The target was a DUF1287 domain-containing protein from Bacillota.

Target sequence: MEDIVAGGKEEVRKRPRYRDAYYAGGYPPENEGVCTDVIWRALHHAGYDLKAMIDEDIRQNTALYPRVDEGRDANIDFRRVQNLKVFFQRHGQELTTEVIANDVDNLSQWQPGDIVTFALPHEHIAIISDRRRPDGVPFILHNGGPVASEEDRLLSWPSPITGHYRFPKFDGALMETAG

Starting minibinder sequence: QRKPSPAERKKIAQLVKAAEEIKKDPNVDPKTLDKAIFLLQLIVNSEYISDEVKKSAKNLLKSLRKKQEARRKAAQ

In silico complex, binder last:
């Protein structure tokens, strides 16, 4: 069983092209996707069925999910950034959104395989890489077009960070979500 | 071609020694483990550290990442 960051590396190695499309059955073909498809593919590599988990959570808690306005749709709900953000707030550990170059205490809170979300108008989701700049800021594994890539874009994505999550949620009071 | 200074080599040696102790310690706290992983990643990603040191750091990093993941799962 590999970890989430290894799943993200595999997605980047395969270079699926960015394509915003609706698919019957939900899953895009292996060679295509959007930013959210990196997430479920990486989690699948780690042994998690994200679609099954999020579809069930949406069924049990529909009112908490903002992108199901006209009813649940298992073909696309797991591919919407806002739905994933709610899922990770509920089932992951919520962590700092600060990224401070050269700050060991801050940067060590950003670990490989963590999930990061970004605001509108360039809404996005990515996986924190195990690759770091010399100042310690991590690269991201993501698909922001034209293909899935590992890039130094955590601080240069054109919209601000809105969330930082670690899946799955650990026990213990010290690891409470901050949501 | 830049090479690590004597002070940098000493700090790297100290990190490697600390990481080996962390690997053996079943009770190391999560923040200490996370910092060790972070510092090993910087070594692995460096452009001017020798391949031999990077290989040692990569092996330790793999071990500490497994320890981190095992603790996350055991906390379930």
């Amino acid at each position: 069983m590999e970890d989430i960051v290894a799943g993200g590396k595999e997605e980047v190695r395969k270079r699926p092209r960015y394509r915003d499309a609706y698919y019957a059955g939900g899953y895009p073909p292996e060679n295509e996707g959007v930013c959210t498809d990196v997430i479920w593919r990486a989690l699948h590599h780690a042994g998690y069925d994200l679609k099954a988990m999020i579809d069930e959570d949406i069924r049990q808690n529909t009112a908490l999910y903002p992108r199901v306005d006209e009813g649940r749709d298992a073909n696309i709900d797991f591919r919407r950034v806002q739905n994933l953000k709610v899922f990770f707030q509920r089932h992951g550990q919520e962590l700092t959104t600060e990224v401070i170059a050269n700050d060991v205490d801050n940067l060590s809170q950003w670990q490989p395989g963590d999930i990061v979300t970004f605001a509108l108008p360039h809404e996005h989701i990515a996986i924190i890489s195990d690759r770091r700049r010399p100042d310690g800021v991590p690269f991201i594994l993501h698909n922001g077009g034209p293909v899935a890539s590992e890039e130094d874009r955590l601080l240069s994505w054109p919209s601000p960070i809105t969330g930082h999550y670690r899946f799955p949620k650990f026990d213990g009071a010290l690891m409470e979500t901050a949501g | 071609q830049r090479k690590p200074s004597p002070a940098e080599r000493k700090k790297i040696a100290q990190l490697v020694k600390a990481a080996e102790e962390i690997k053996k310690d079943p009770n190391v706290d999560p923040k200490t483990l996370d910092k060790a992983i972070f510092l090993l990643q910087l070594i692995v990603n460096s452009e001017y550290i020798s391949d031999e040191v990077k290989k040692s750091a990569k092996n330790l990093l793999k071990s500490l990442r497994k320890k981190q993941e095992a603790r996350r799962k055991a906390a379930q």

All structures and binding outcomes described here were computed predictions, and none was measured.

The first step combined F38H, L42S and N45R in the binder's second helix, and predicted binding was greatly reduced. In the starting design, F38 lay against target V104, L107, S108, R132 and G136, while L42 touched target R132 and N45 hydrogen-bonded to that residue's backbone. The variant could not be placed reliably. Making two hydrophobic side chains polar probably weakened the packing, although no mutation could be blamed individually.

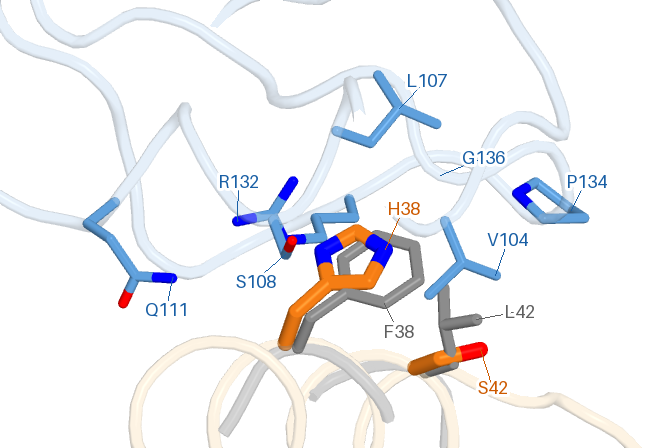
F38H and L42S overlaid on the earlier pose, with old side chains in gray, new ones in orange and target residues, including V104, L107 and R132, in blue. These views use one predicted model apiece and draw its polar contacts as dashes; some don't hold up in repeat predictions, and the text doesn't count them.

In step 2, L33I, also in the second helix, scored far above the starting design. Neither leucine nor isoleucine made a lasting contact with the target, so direct interactions did not explain the gain. The β-branched side chain may have altered packing within the binder. L33I was carried forward.

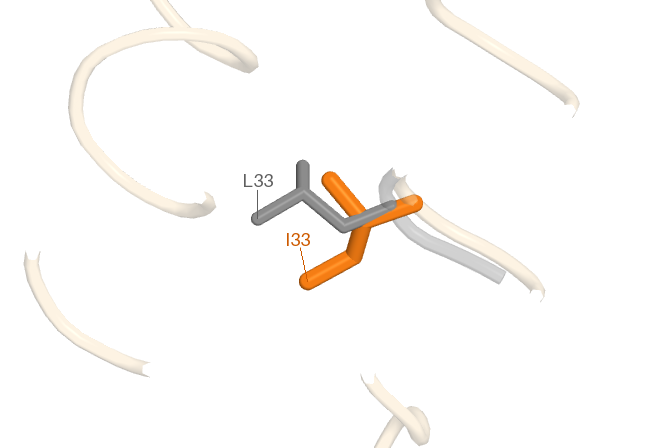
The binder's L33I mutation, with no target residue near enough to be shown.

Step 3 introduced L39P in the second helix with E69D and R72M in the third, a combination predicted to be severely damaging. L39 had no stable target partner, but E69 and R72 had rested on target F170, and R72 had also reached target R166 and the backbone of P168. No dependable complex emerged. Proline may have distorted the helix, or the other mutations may have loosened the hold around target F170.

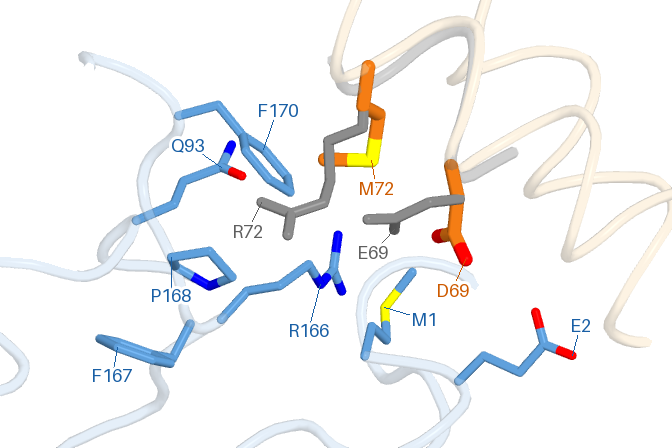
R72M and E69D superimposed on the earlier pose, near target R166, P168 and F170.

With F38Y, R72H and the C-terminal Q76K in step 4, predicted affinity decreased. Y38 kept the target neighbours of phenylalanine, and K76 touched target F170 as glutamine had. The shorter H72, however, lost target R166, P168 and F170. Elsewhere, binder K73 left target F170, and binder N45 shifted its hydrogen bond from the backbone of target R132 to that of D130. A looser third helix was a plausible cause, though a cost from the tyrosine hydroxyl could not be excluded.

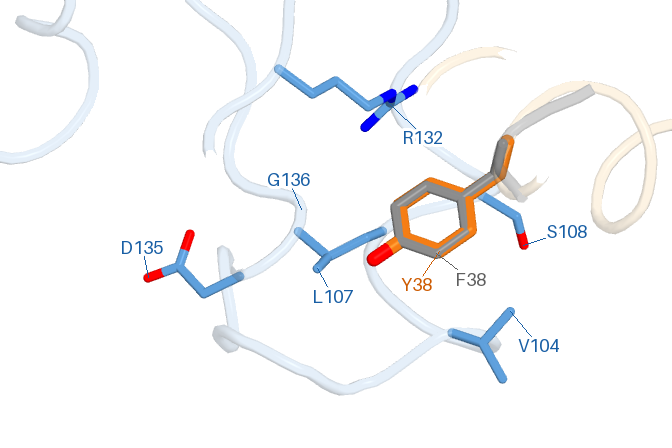
F38Y among target V104, L107, S108, R132 and G136.

Step 5, comprising K35R, F38N and N45V, scored below the best design so far. The binder adopted a different pose, in which the salt bridge from K35 to target D105 gave way to one from R35 to target D171. N38 left the patch around target V104 and L107 and hydrogen-bonded to D130 and R132, while V45, whose side chain cannot form hydrogen bonds, only grazed target P134. These new contacts apparently did not make up for the original ones.

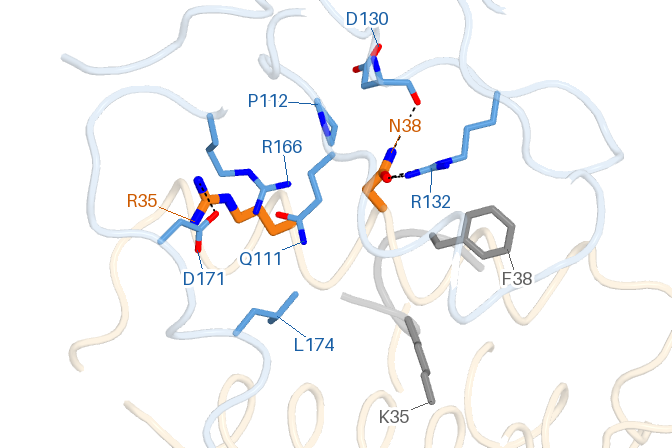
F38N and K35R with target Q111, P112, D130, R132 and D171.

In step 6, the third-helix mutation R65L was expected to reduce affinity sharply. R65 had lain against target P112 and hydrogen-bonded to its backbone, whereas the leucine variant had no well-defined binding position. A leucine side chain cannot supply that bond, and a hydrophobic group may also have suited this part of the binder's surface less than a charged one.

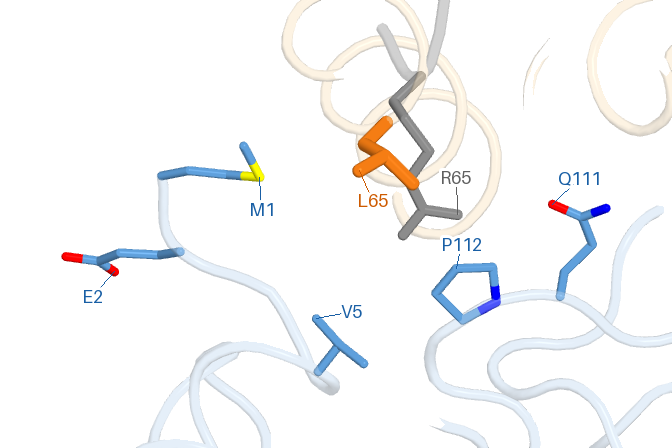
R65L shown with target M1, E2, Q111 and P112.

Predicted binding was reduced in step 7 by D34Y, F38D and E69N together. The pose changed, with Y34 meeting target M1, E2, P112 and D130 where aspartate had touched target Q111. D38 formed a salt bridge with target R132 but lost the hydrophobic patch, and N69 no longer reached target F170. As in step 5, a small polar residue at binder position 38 accompanied a rearranged complex, suggesting that the aromatic ring helped to set the orientation.

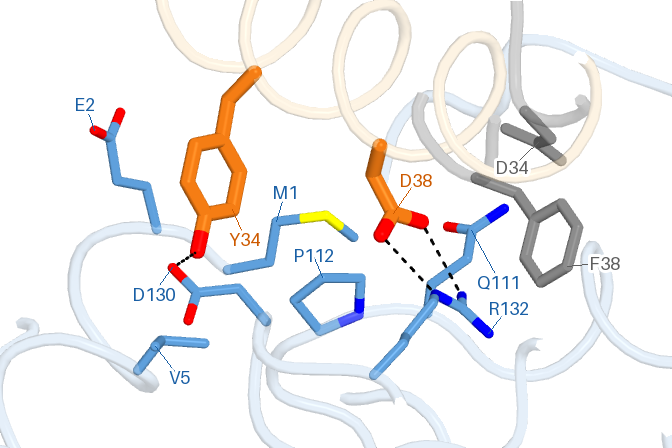
F38D and D34Y with target M1, E2, P112, D130 and R132.

Step 8 combined I37M in the second helix with I49A and S50P in the following loop, and predicted binding was improved. M37, like isoleucine, only brushed target Q111, and neither loop position engaged the target steadily before or after. The contacts changed elsewhere: binder D34 met target S108, binder Q41 hydrogen-bonded to target Q111, and binder N45 added a bond to the backbone of target D130. Meanwhile, binder R65 left target P112, and binder Q68 lost its bond to target Q111. The mutations may have reseated the second helix indirectly, perhaps through a stiffer loop, but their contributions were not separated. All three were carried forward alongside L33I.

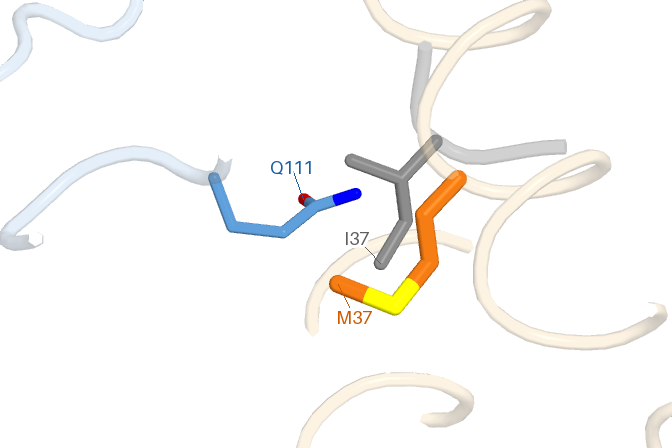
I37M beside target Q111.

The mutations of step 9, K35I, F38I and L42Q, scored far below this new best design. They removed the charge that paired with target D105, the ring that lay against target V104 and L107, and the leucine beside target R132. The binder's placement became uncertain, probably because several neighbouring interactions were disturbed at once.

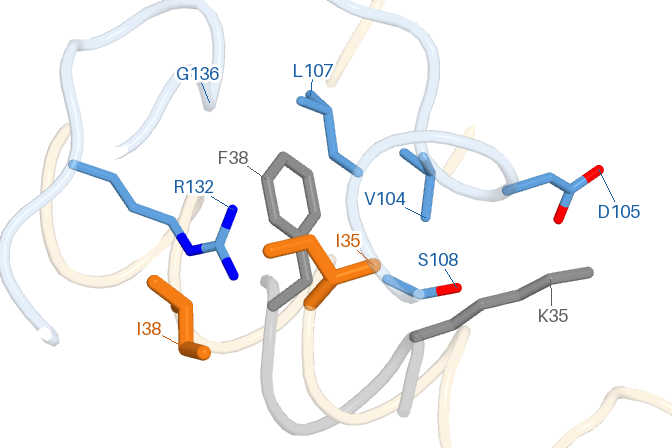
F38I and K35I with target V104, D105, L107 and R132.

In step 10, K35Y alone was predicted to be highly damaging. Lysine had suited this site in two ways, its aliphatic chain lying along target V104 and its amino group forming a salt bridge with target D105. Tyrosine gave no reliable bound structure, suggesting that a bulky, neutral ring could not replace that arrangement.

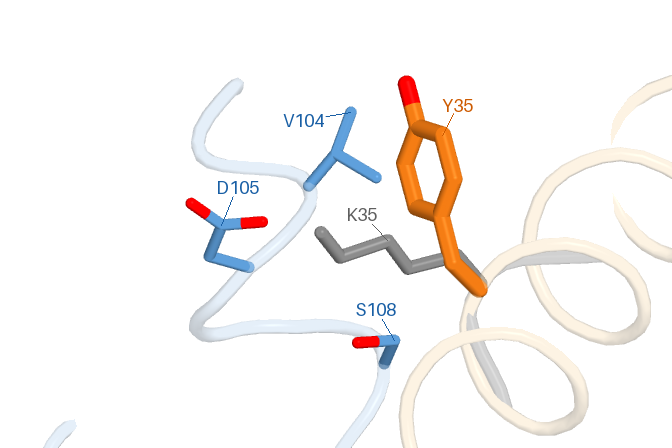
K35Y overlaid on the earlier pose, beside target V104, D105 and S108.

Step 11 brought F38L, L42M and N45Q, and predicted affinity decreased steeply. L38 retained most of phenylalanine's neighbours but lost target G136, while M42 extended from target R132 to P134 and G136. Q45 kept the hydrogen bond to the backbone of target R132 but not that to D130, and binder Q41 ceased to pack against target R132. Since each mutation preserved the general chemistry of its position, the result suggested that this surface was sensitive to side-chain shape and length.

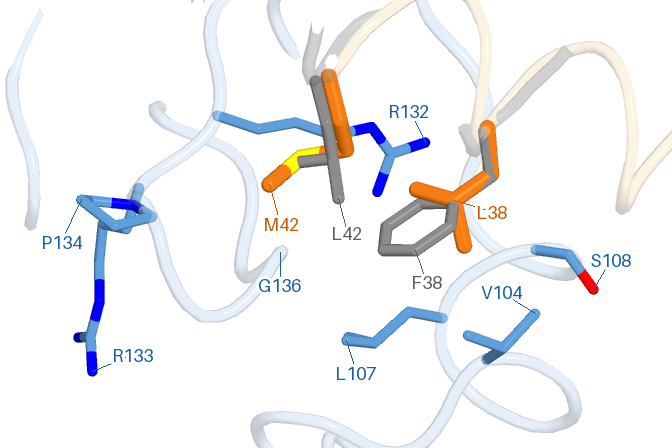
F38L and L42M among target V104, L107, R132, P134 and G136.

K35R, tested by itself in step 12, greatly reduced predicted binding. Arginine still touched target V104 and formed the salt bridge with target D105, losing only lysine's close packing against the latter. So small a difference did not readily explain the size of the loss. Positive charge was evidently insufficient, and the broad guanidinium group may have fitted less well than a compact amino group.

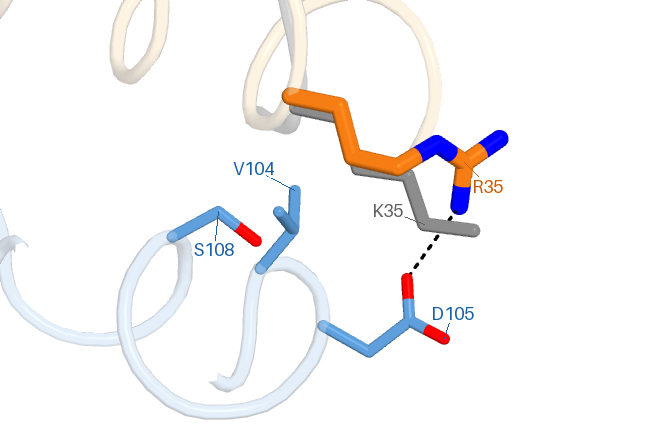
K35R next to target V104, D105 and S108.

Step 13 isolated N45Q, which scored below the best design so far. Asparagine had hydrogen-bonded to the backbones of target D130 and R132 while resting against R131. Glutamine, longer by a methylene group, gained packing against target R132 but lost the bond to D130, so the shorter amide appeared to match this loop better. The penalty was smaller than in step 11, implying that F38L, L42M or both had added to that loss.

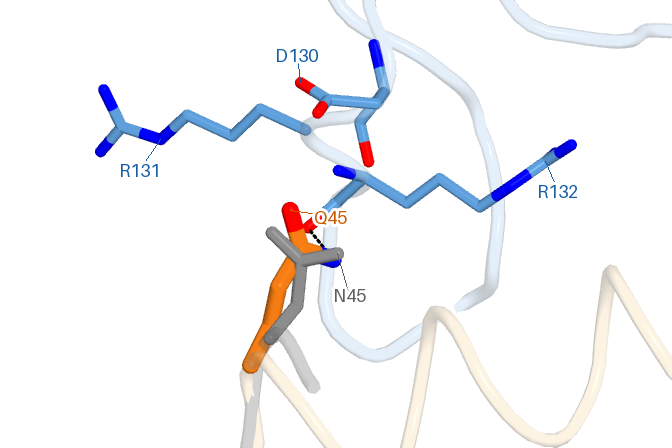
N45Q alongside target D130, R131 and R132.

A large decrease in predicted affinity followed K35L in step 14. Leucine could in principle have packed against target V104, but it could not pair with the charge of target D105, and no convincing pose was obtained. Together with the tyrosine and arginine results, this suggested that binder position 35 needed both the charge and the slender shape of lysine.

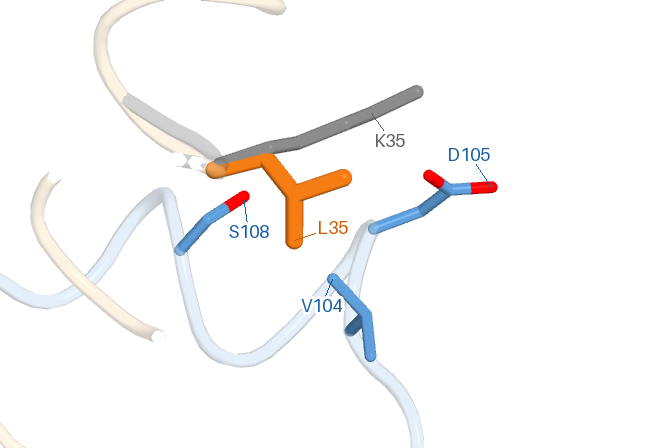
K35L superimposed on the earlier pose, with target V104, D105 and S108.

In step 15, K66I in the third helix was expected to reduce affinity. K66 had made no persistent contact with the target, whereas isoleucine touched target M1. The added contact did not account for the outcome, which may instead have reflected the loss of a soluble, helix-favoring residue.

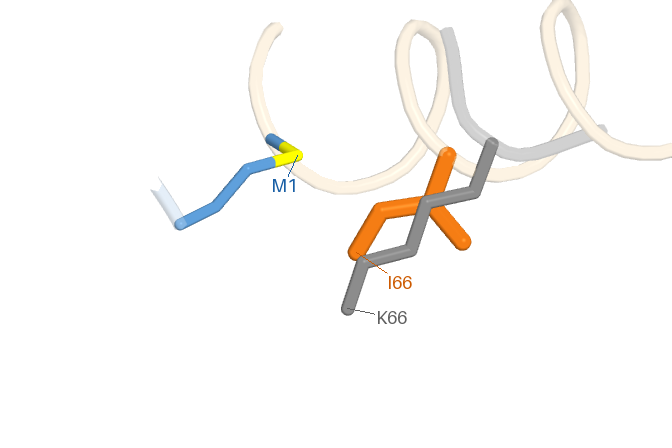
K66I near target M1.

D34L, in the second helix, was predicted to be strongly damaging in step 16. Aspartate had sat against target S108 without forming a salt bridge, yet its replacement left the binder with no clear position on the target. That modest contact offered little explanation, although a larger, nonpolar side chain may have been poorly accommodated among polar target residues such as S108 and Q111.

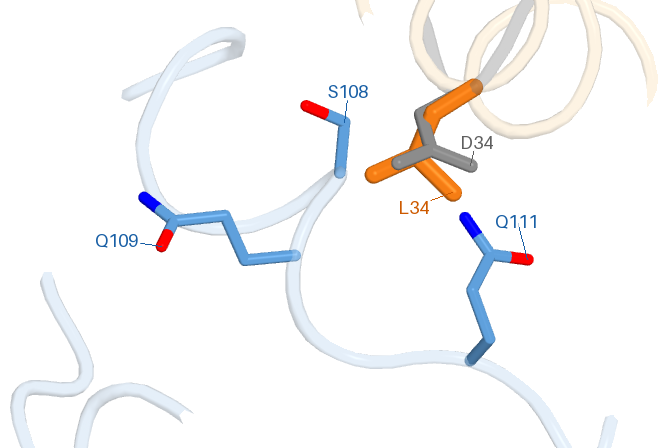
D34L overlaid on the earlier pose, near target S108, Q109 and Q111.

Step 17 combined Q41T, R65G and R72S, and scored far below the best design so far. Q41 had hydrogen-bonded to target Q111 and R132, R72 had lain against the similarly charged target R166, and R65 no longer had a steady partner. The variant could not be positioned with confidence. Threonine was probably too short to reproduce the glutamine's bonds, and glycine may have destabilized the third helix, outweighing any relief of charge repulsion by serine.

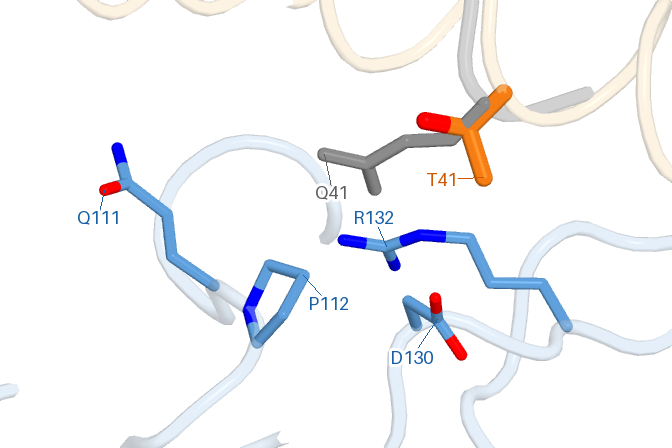
Q41T with target Q111, P112, D130 and R132.

The best design overall was that of step 8, carrying L33I, I37M, I49A and S50P. Its predicted binding was greatly improved over the start, and its interface was modelled with confidence.

Final sequence: QRKPSPAERKKIAQLVKAAEEIKKDPNVDPKTIDKAMFLLQLIVNSEYAPDEVKKSAKNLLKSLRKKQEARRKAAQ

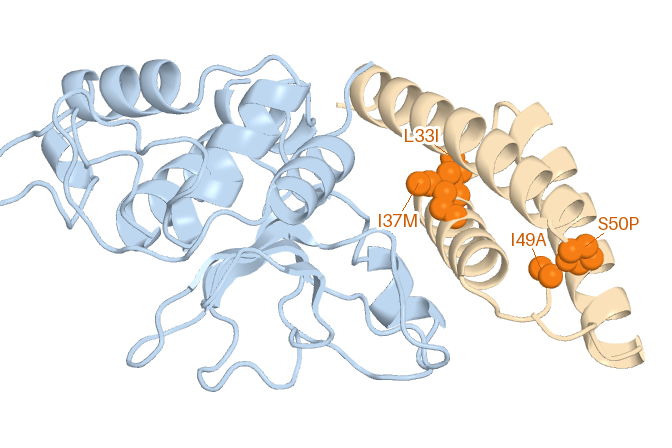
The final complex, with the target in pale blue, the binder in pale orange and side chains that differ from the start as orange spheres.

Taken together, the predictions favored a binder that laid one helix across target V104 to P112 and the loop from target D130 to G136. On that helix, they favored lysine at position 35 to pair with target D105, phenylalanine at 38 to cover the patch around target V104, L107 and R132, and asparagine at 45 to bond to the backbone of target D130 and R132. Aspartate was preferred to leucine at binder position 34. Binder Q41 supplied hydrogen bonds to target Q111 and R132, binder L42 added nonpolar packing against target R132, and binder E69, R72 and K73 met target R166 and F170 from the third helix. The evidence was most direct for binder positions 34, 35 and 45, since the other interface positions were changed only in combination, if at all.

The predictions disfavored replacing binder K35, even with arginine, lengthening N45, and placing hydrophobic residues at binder positions 34, 65 or 66. Combinations that removed the aromatic phenylalanine or put proline or glycine into a helix also fared poorly. What they favored was keeping the contacting side chains intact while varying nearby helix and loop positions that had little or no contact with the target.